User: My target is a ribonuclease P protein component from Candidatus Babela massiliensis: MMDVKSLNVEEQVEENVSQFMHKIASKISKFQLKEIKELFKKSHTIYKASECEVRVAPRKNSFGKILLVIPKKVGSAPKRNLIRRRIKSIFYQEKLYLLQYDFIILCRKDILKLSFDELKNLLNNLTKKLN

The starting binder is a nanobody: QVQLVESGGGLVQAGGSLRLSCAASGYISSIDFYGWFRQAPGKEREGVAAMHSRNDFLLYADSVKGRFTISRDKGKNTVYLQMDSLKPEDTATYYCAAMKLIGGEVKLSHWGQGTQVTVSS

Here is the predicted structure of the unmutated complex.
Amino acid sequence: MMDVKSLNVEEQVEENVSQFMHKIASKISKFQLKEIKELFKKSHTIYKASECEVRVAPRKNSFGKILLVIPKKVGSAPKRNLIRRRIKSIFYQEKLYLLQYDFIILCRKDILKLSFDELKNLLNNLTKKLN
Amino acid sequence: QVQLVESGGGLVQAGGSLRLSCAASGYISSIDFYGWFRQAPGKEREGVAAMHSRNDFLLYADSVKGRFTISRDKGKNTVYLQMDSLKPEDTATYYCAAMKLIGGEVKLSHWGQGTQVTVSS
């Protein structure tokens, strides 16, 4: 029977490795509450239509971050979670976090009418206009 | 598809220095982060340092901050860990790791085989 110390080391290695990777992710992707007020204050609109409003501000850190605002009126919780996952997937897959901006996306009801590819094209086209 | 090969480990007296190297090869364009991790005998593997493959992001464990420096050779796809002011507590097997950023989360992609660092009193 393996001793408890052996088992704990193997489990903790995976947990501590995951904790370190989580710390990396947190530093590159998360806004602190105090940052959100300043973000809105410094941001300006680059796109406004029936599906969403997109605002940008100069990024403060080595990575651009994205704030998603998805009000309950946009749709049910599963629909809002789907949009959140899609936008985050696009933001990181398309390397938009490497741009010199922090982003706010204020989602509206018509965002649900976009396919994944249409949403990806929208975000890529908007960011081509930056710089 | 990605291979990571560490070198530069060895035996050193406390207060000394070592530089670890991690040569990356294969499909390295898919890598978002490089990191160094370590595992001392009887202890959990822990993160030591990380850097982004394309910008100036750096992160250090508190226990090594100010003593260790992660860096990268732009032309050789090699990641370094400069370890200064070494302590016996730094004795461990050191692993290079490649990581990807997916959906705002960092996922492990590949480990190196590890290199032993032993710091004597």

Where does it sit?

Advisor: It covers a largely hydrophobic, helical face that includes target Val17, Phe20, Met21, Ile24 and Ile28, and reaches target Phe63, Tyr92, Lys95 and Tyr97. Numbering runs sequentially along each chain, without an antibody scheme. All structures and outcomes here are computed predictions, not experimental measurements.

User: Binder Gly104, in CDR3, grazes target Ala25, Ser29 and Tyr92. What does p.Gly104Ala do?

Advisor: It comes out behind the reference, meaning the best design so far, in the prediction. Alanine rests against target Lys88 and Tyr92, while binder Glu44 loses its hydrogen bond to target Asn16. The loop may need glycine's flexibility or small size.

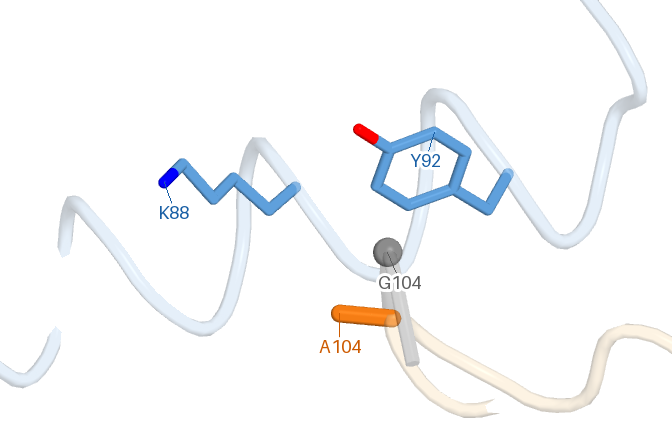
The p.Gly104Ala site near target Lys88 and Tyr92, with the old residue gray, the new one orange and target residues blue. Here and below, any dashes link polar atoms that lie close in one sampled model; the text follows the consensus of the predictions, so the two can differ.

User: And p.Phe57His? This CDR2 ring lies against target Ile24, Lys27 and Phe63.

Advisor: That mutant falls far behind in the prediction. Histidine only brushes target Ile28 and Ser62, and binder Asp56 loses its hydrogen bond to that serine. A smaller, polar ring probably covers this greasy patch poorly.

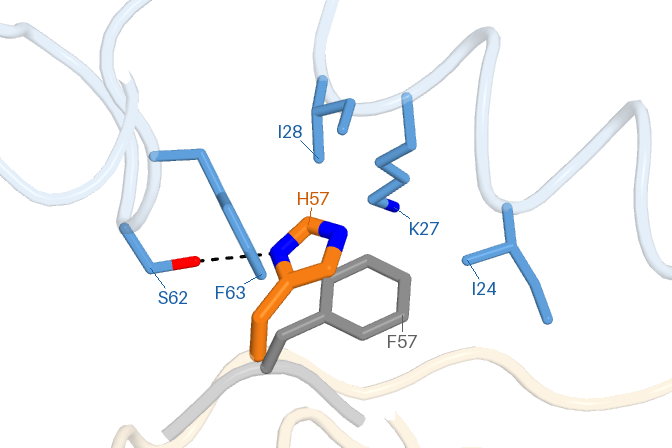
The p.Phe57His mutation with target Ile24, Lys27, Ile28, Ser62 and Phe63.

User: Binder Glu105 in CDR3 hardly reaches target Ala25. How does p.Glu105Phe fare?

Advisor: The prediction puts it behind. The ring finds no lasting partner, and binder Leu108 loses contact with target Met21. Added hydrophobic surface presumably earns nothing unless the target buries it.

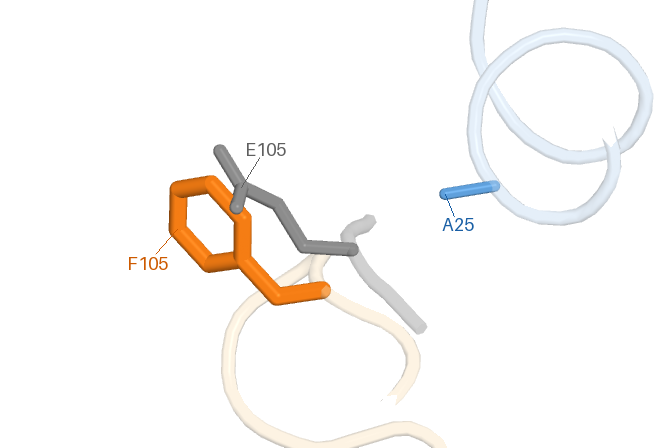
The p.Glu105Phe mutation with target Ala25.

User: What about p.Leu108Pro, at that CDR3 contact with target Met21?

Advisor: It comes out level, so the reference stays. Proline still touches target Met21, which binder Phe37 now meets too. A compact nonpolar residue seems sufficient here.

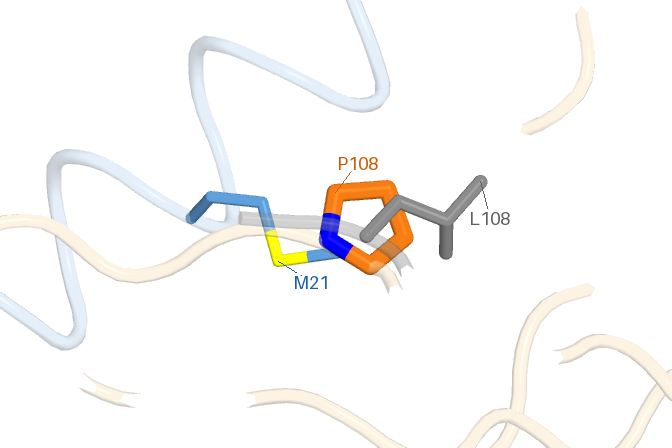
The p.Leu108Pro mutation beside target Met21.

User: In CDR2, Asn55 hydrogen-bonds to the backbone of target Ser62 and leans on target Phe63. What happens with p.Asn55Trp?

Advisor: This one lands behind in the prediction. Tryptophan trades those partners for target Tyr97, which binder Leu101 stops touching. The bulky ring may displace its neighbours.

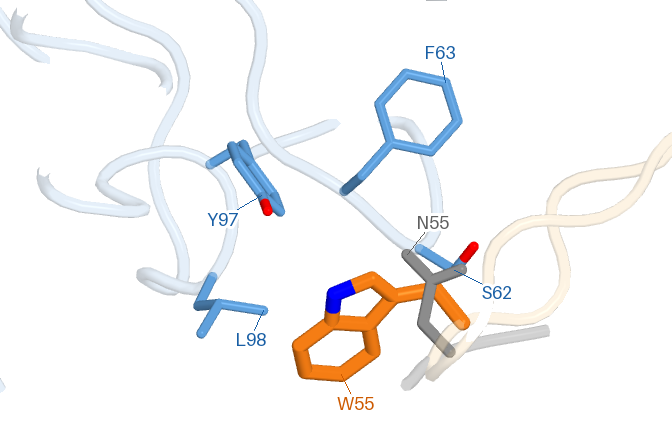
The p.Asn55Trp mutation with target Ser62, Phe63, Tyr97 and Leu98.

User: Binder Val106 in CDR3 nestles among target Met21, Ile24 and Ala25. How does p.Val106His compare?

Advisor: It comes out far behind. Histidine keeps only target Met21, and binder Phe33, His52 and Asn55 all leave target Phe63. A larger, polar side chain likely fits this hydrophobic spot badly and shifts the other loops.

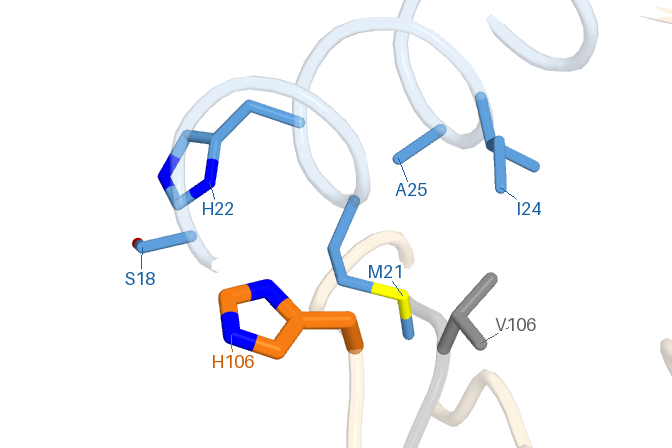
The p.Val106His mutation with target Met21, Ile24 and Ala25.

User: Back at binder Asn55, beside target Ser62 and Phe63, what does p.Asn55Leu give?

Advisor: A tie in the prediction, so asparagine stays. Leucine loses the hydrogen bond but meets target Phe63, Tyr97 and Leu98, and the backbone of binder Leu58 bonds to target Lys27. Gains and losses appear to cancel.

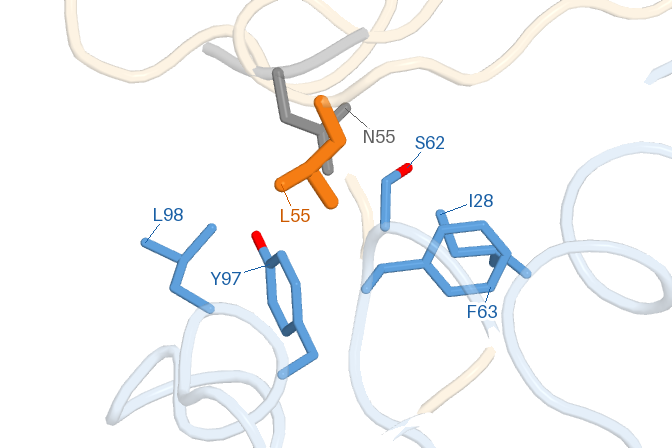
The p.Asn55Leu mutation with target Ser62, Phe63, Tyr97 and Leu98.

User: And p.Gly104Trp, at the glycine that skims target Ala25, Ser29 and Tyr92?

Advisor: It finishes behind the reference. Like alanine, tryptophan reaches target Lys88 and Tyr92, but binder Phe33 and His52 lose target Phe63. With small and large replacements both trailing, glycine's backbone freedom is a plausible explanation.

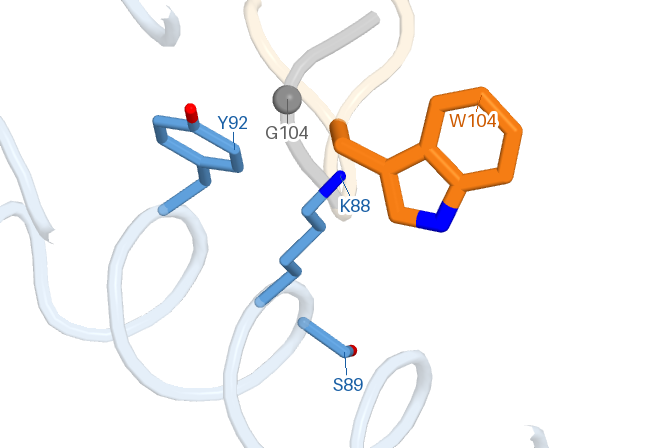
The p.Gly104Trp mutation with target Lys88, Ser89 and Tyr92.

User: Binder Asp32 in CDR1 forms a salt bridge with target Lys95. What follows from p.Asp32Ile?

Advisor: The mutant drops far behind in the prediction. It has no reliable placement on the target, so its contacts cannot be read. Isoleucine cannot form the charge pair, which may help orient the binder.

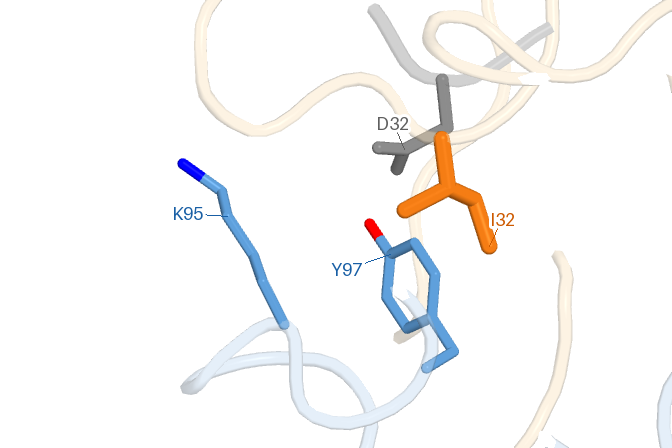
The p.Asp32Ile mutation with target Lys95 and Tyr97.

User: Binder Gly103 in CDR3 lightly touches target Lys88 and Tyr92. What about p.Gly103Met?

Advisor: It comes out ahead in the prediction and becomes the reference. Methionine lies along target Arg85, Lys88 and Ser89, and the backbone of binder Gly104 gains a hydrogen bond to target Ser29, although binder Phe57 loses target Lys27. Arginine and lysine have hydrocarbon stems beneath their charged tips, which probably suit a flexible, nonpolar partner.

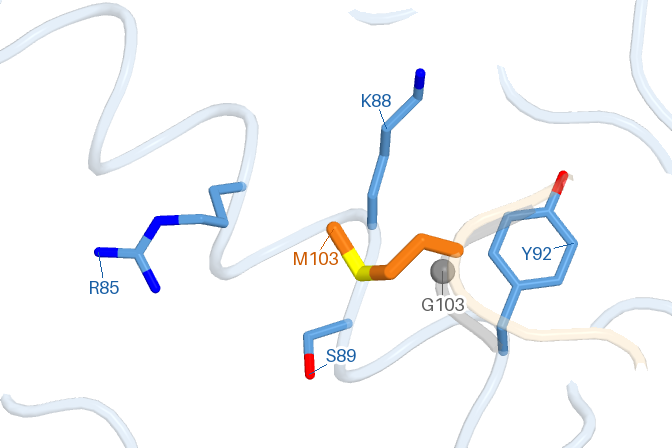
The p.Gly103Met mutation with target Arg85, Lys88, Ser89 and Tyr92.

User: With Met103 carried forward, what does p.Leu101Pro do? This CDR3 leucine contacts target Ile28, Tyr92 and Tyr97.

Advisor: The prediction places it far behind. Proline retains only a faint touch on target Tyr97, and binder Phe33, His52 and Asn55 lose target Phe63. Shorter reach and a constrained backbone could both contribute.

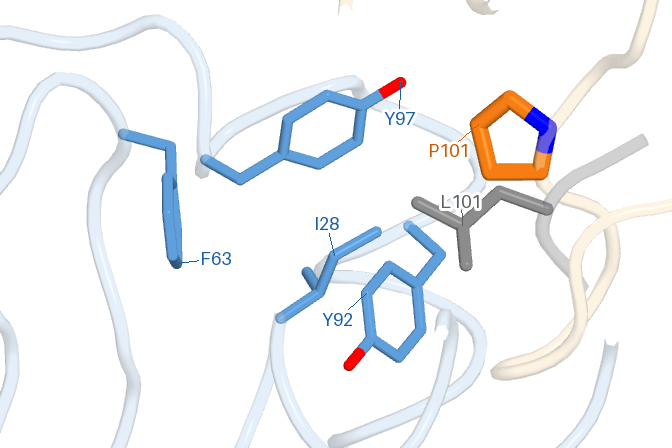
The p.Leu101Pro mutation with target Ile28, Phe63, Tyr92 and Tyr97.

User: Binder Phe33 in CDR1 sits against target Ile24, Ile28 and Phe63. How does p.Phe33Leu fare?

Advisor: It moves ahead in the prediction, so the reference now carries Leu33 and Met103. Leucine keeps only target Ile28, but binder His52 gains packing and a hydrogen bond with target Tyr97, and binder Arg54 reaches target Leu98. Some contacts go, including the bond from binder Asp56 to target Ser62. The smaller side chain may let CDR2 settle more favorably.

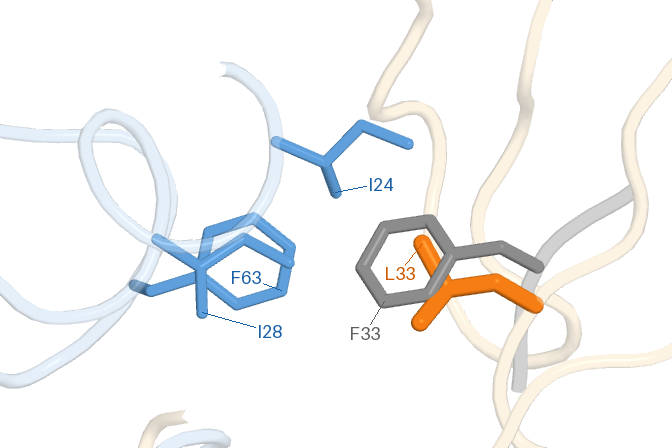
The p.Phe33Leu mutation with target Ile24, Ile28 and Phe63.

User: What about p.Met99Trp, where the CDR3 methionine rests on target Met21 and Ile24?

Advisor: It ends up far behind, with no dependable pose to inspect. The rigid indole is probably too large for a space that flexible methionine fits.

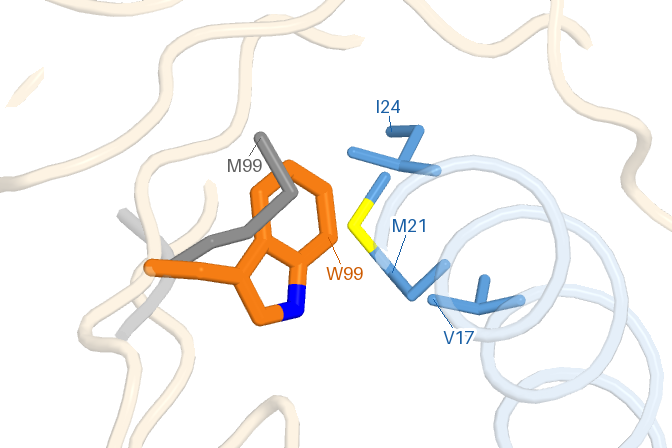
The p.Met99Trp mutation with target Val17, Met21 and Ile24.

User: Binder His52 now touches target Phe63 and Tyr97, hydrogen-bonding to the latter. And p.His52Trp?

Advisor: That comes out behind. Tryptophan keeps both aromatic partners and adds target Ile28, but the hydrogen bond disappears, and binder Asn55 loses target Ser62 and Phe63. Crowding within CDR2 is a likely cause.

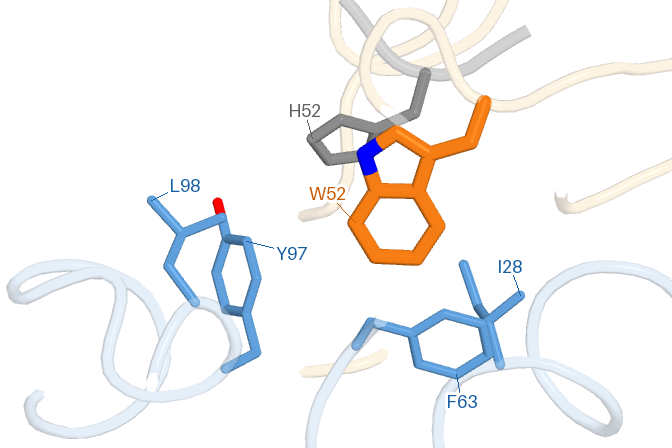
The p.His52Trp mutation with target Ile28, Phe63, Tyr97 and Leu98.

User: Binder Leu59 in CDR2 meets target Phe20, Lys23 and Ile24. What does p.Leu59Ile change?

Advisor: The predicted standing is about the same, and leucine stays. Isoleucine lets go of target Phe20, while binder Glu44 gains a hydrogen bond to target Asn16. Either branched shape seems acceptable.

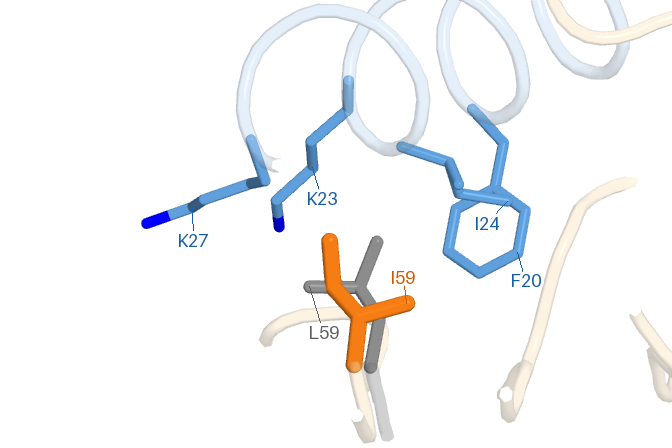
The p.Leu59Ile mutation with target Phe20, Lys23, Ile24 and Lys27.

User: Binder Asn55 still engages target Ser62 and Phe63. How does p.Asn55Gly compare?

Advisor: It draws level and is not kept. Glycine makes no persistent contact, but binder Asp56 now touches target Phe63 and forms a backbone hydrogen bond with target Ser62. The neighbour apparently compensates, suggesting, as leucine does, that asparagine is dispensable.

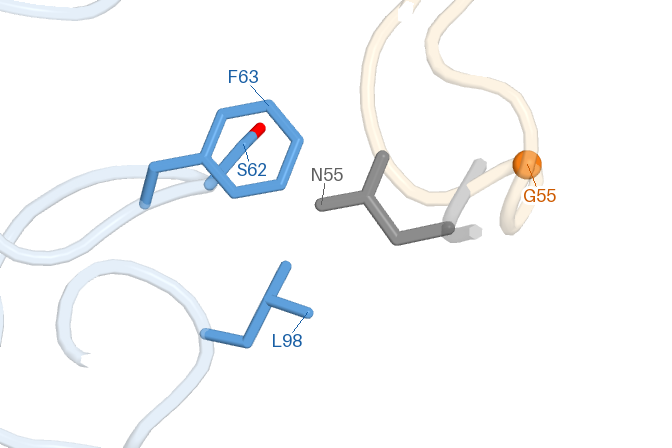
The p.Asn55Gly mutation with target Ser62, Phe63 and Leu98.

User: And p.Val106Trp, at the valine among target Met21, Ile24 and Ala25?

Advisor: In the prediction it comes out far behind. Tryptophan sits against target Ala25, Ile28 and Phe63. Binder Asp62 gains a salt bridge with target Lys23, while binder Asp32 loses its own with target Lys95. As with histidine, extra bulk seems to push the binder out of register.

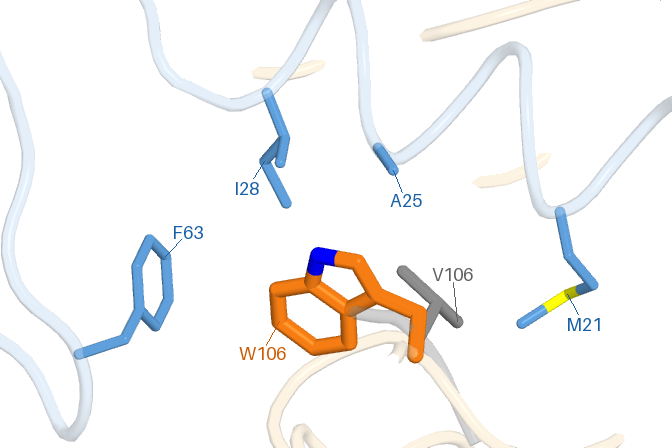
The p.Val106Trp mutation, with the old binder laid onto the new pose, near target Met21, Ala25, Ile28 and Phe63.

User: Which design is best overall?

Advisor: The one combining p.Phe33Leu and p.Gly103Met, which comes out far ahead of the start and has a confidently predicted interface.

Its sequence is: QVQLVESGGGLVQAGGSLRLSCAASGYISSIDLYGWFRQAPGKEREGVAAMHSRNDFLLYADSVKGRFTISRDKGKNTVYLQMDSLKPEDTATYYCAAMKLIMGEVKLSHWGQGTQVTVSS

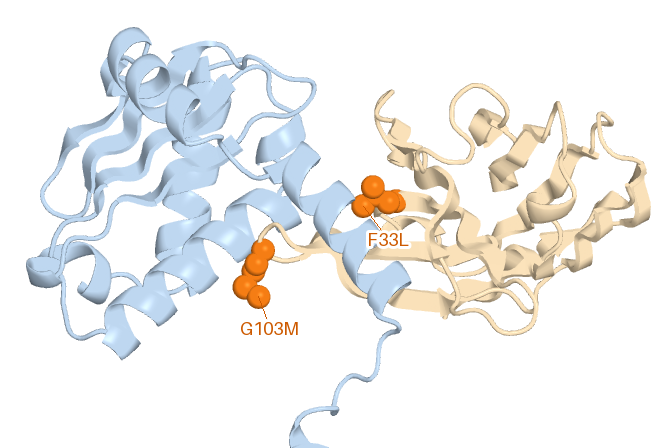
The whole final complex, with the target pale blue, the binder pale orange and side chains that differ from the start as orange spheres.

User: What does this target want from a binder?

Advisor: The predictions favor hydrophobic side chains of closely matched size. Binder Met99 and Val106 cover target Met21 and Ile24, binder Phe57 spans target Ile24 to Phe63, and binder Leu101 reaches target Tyr92 and Tyr97. Around them, the predictions favor an acidic residue at binder position 32 facing target Lys95, and histidine at 52 bonding to target Tyr97. They prefer leucine to phenylalanine at 33, methionine at 103 along target Arg85 and Lys88, and glycine at 104.

There is some latitude in the binder, with leucine or glycine tolerated at 55, isoleucine at 59 and proline at 108. The predictions argue against tryptophan at 52, 55, 99, 104 or 106, histidine at 57 or 106, proline at 101 and phenylalanine at 105. A new local contact often comes with losses elsewhere, so judge each mutation across the whole interface.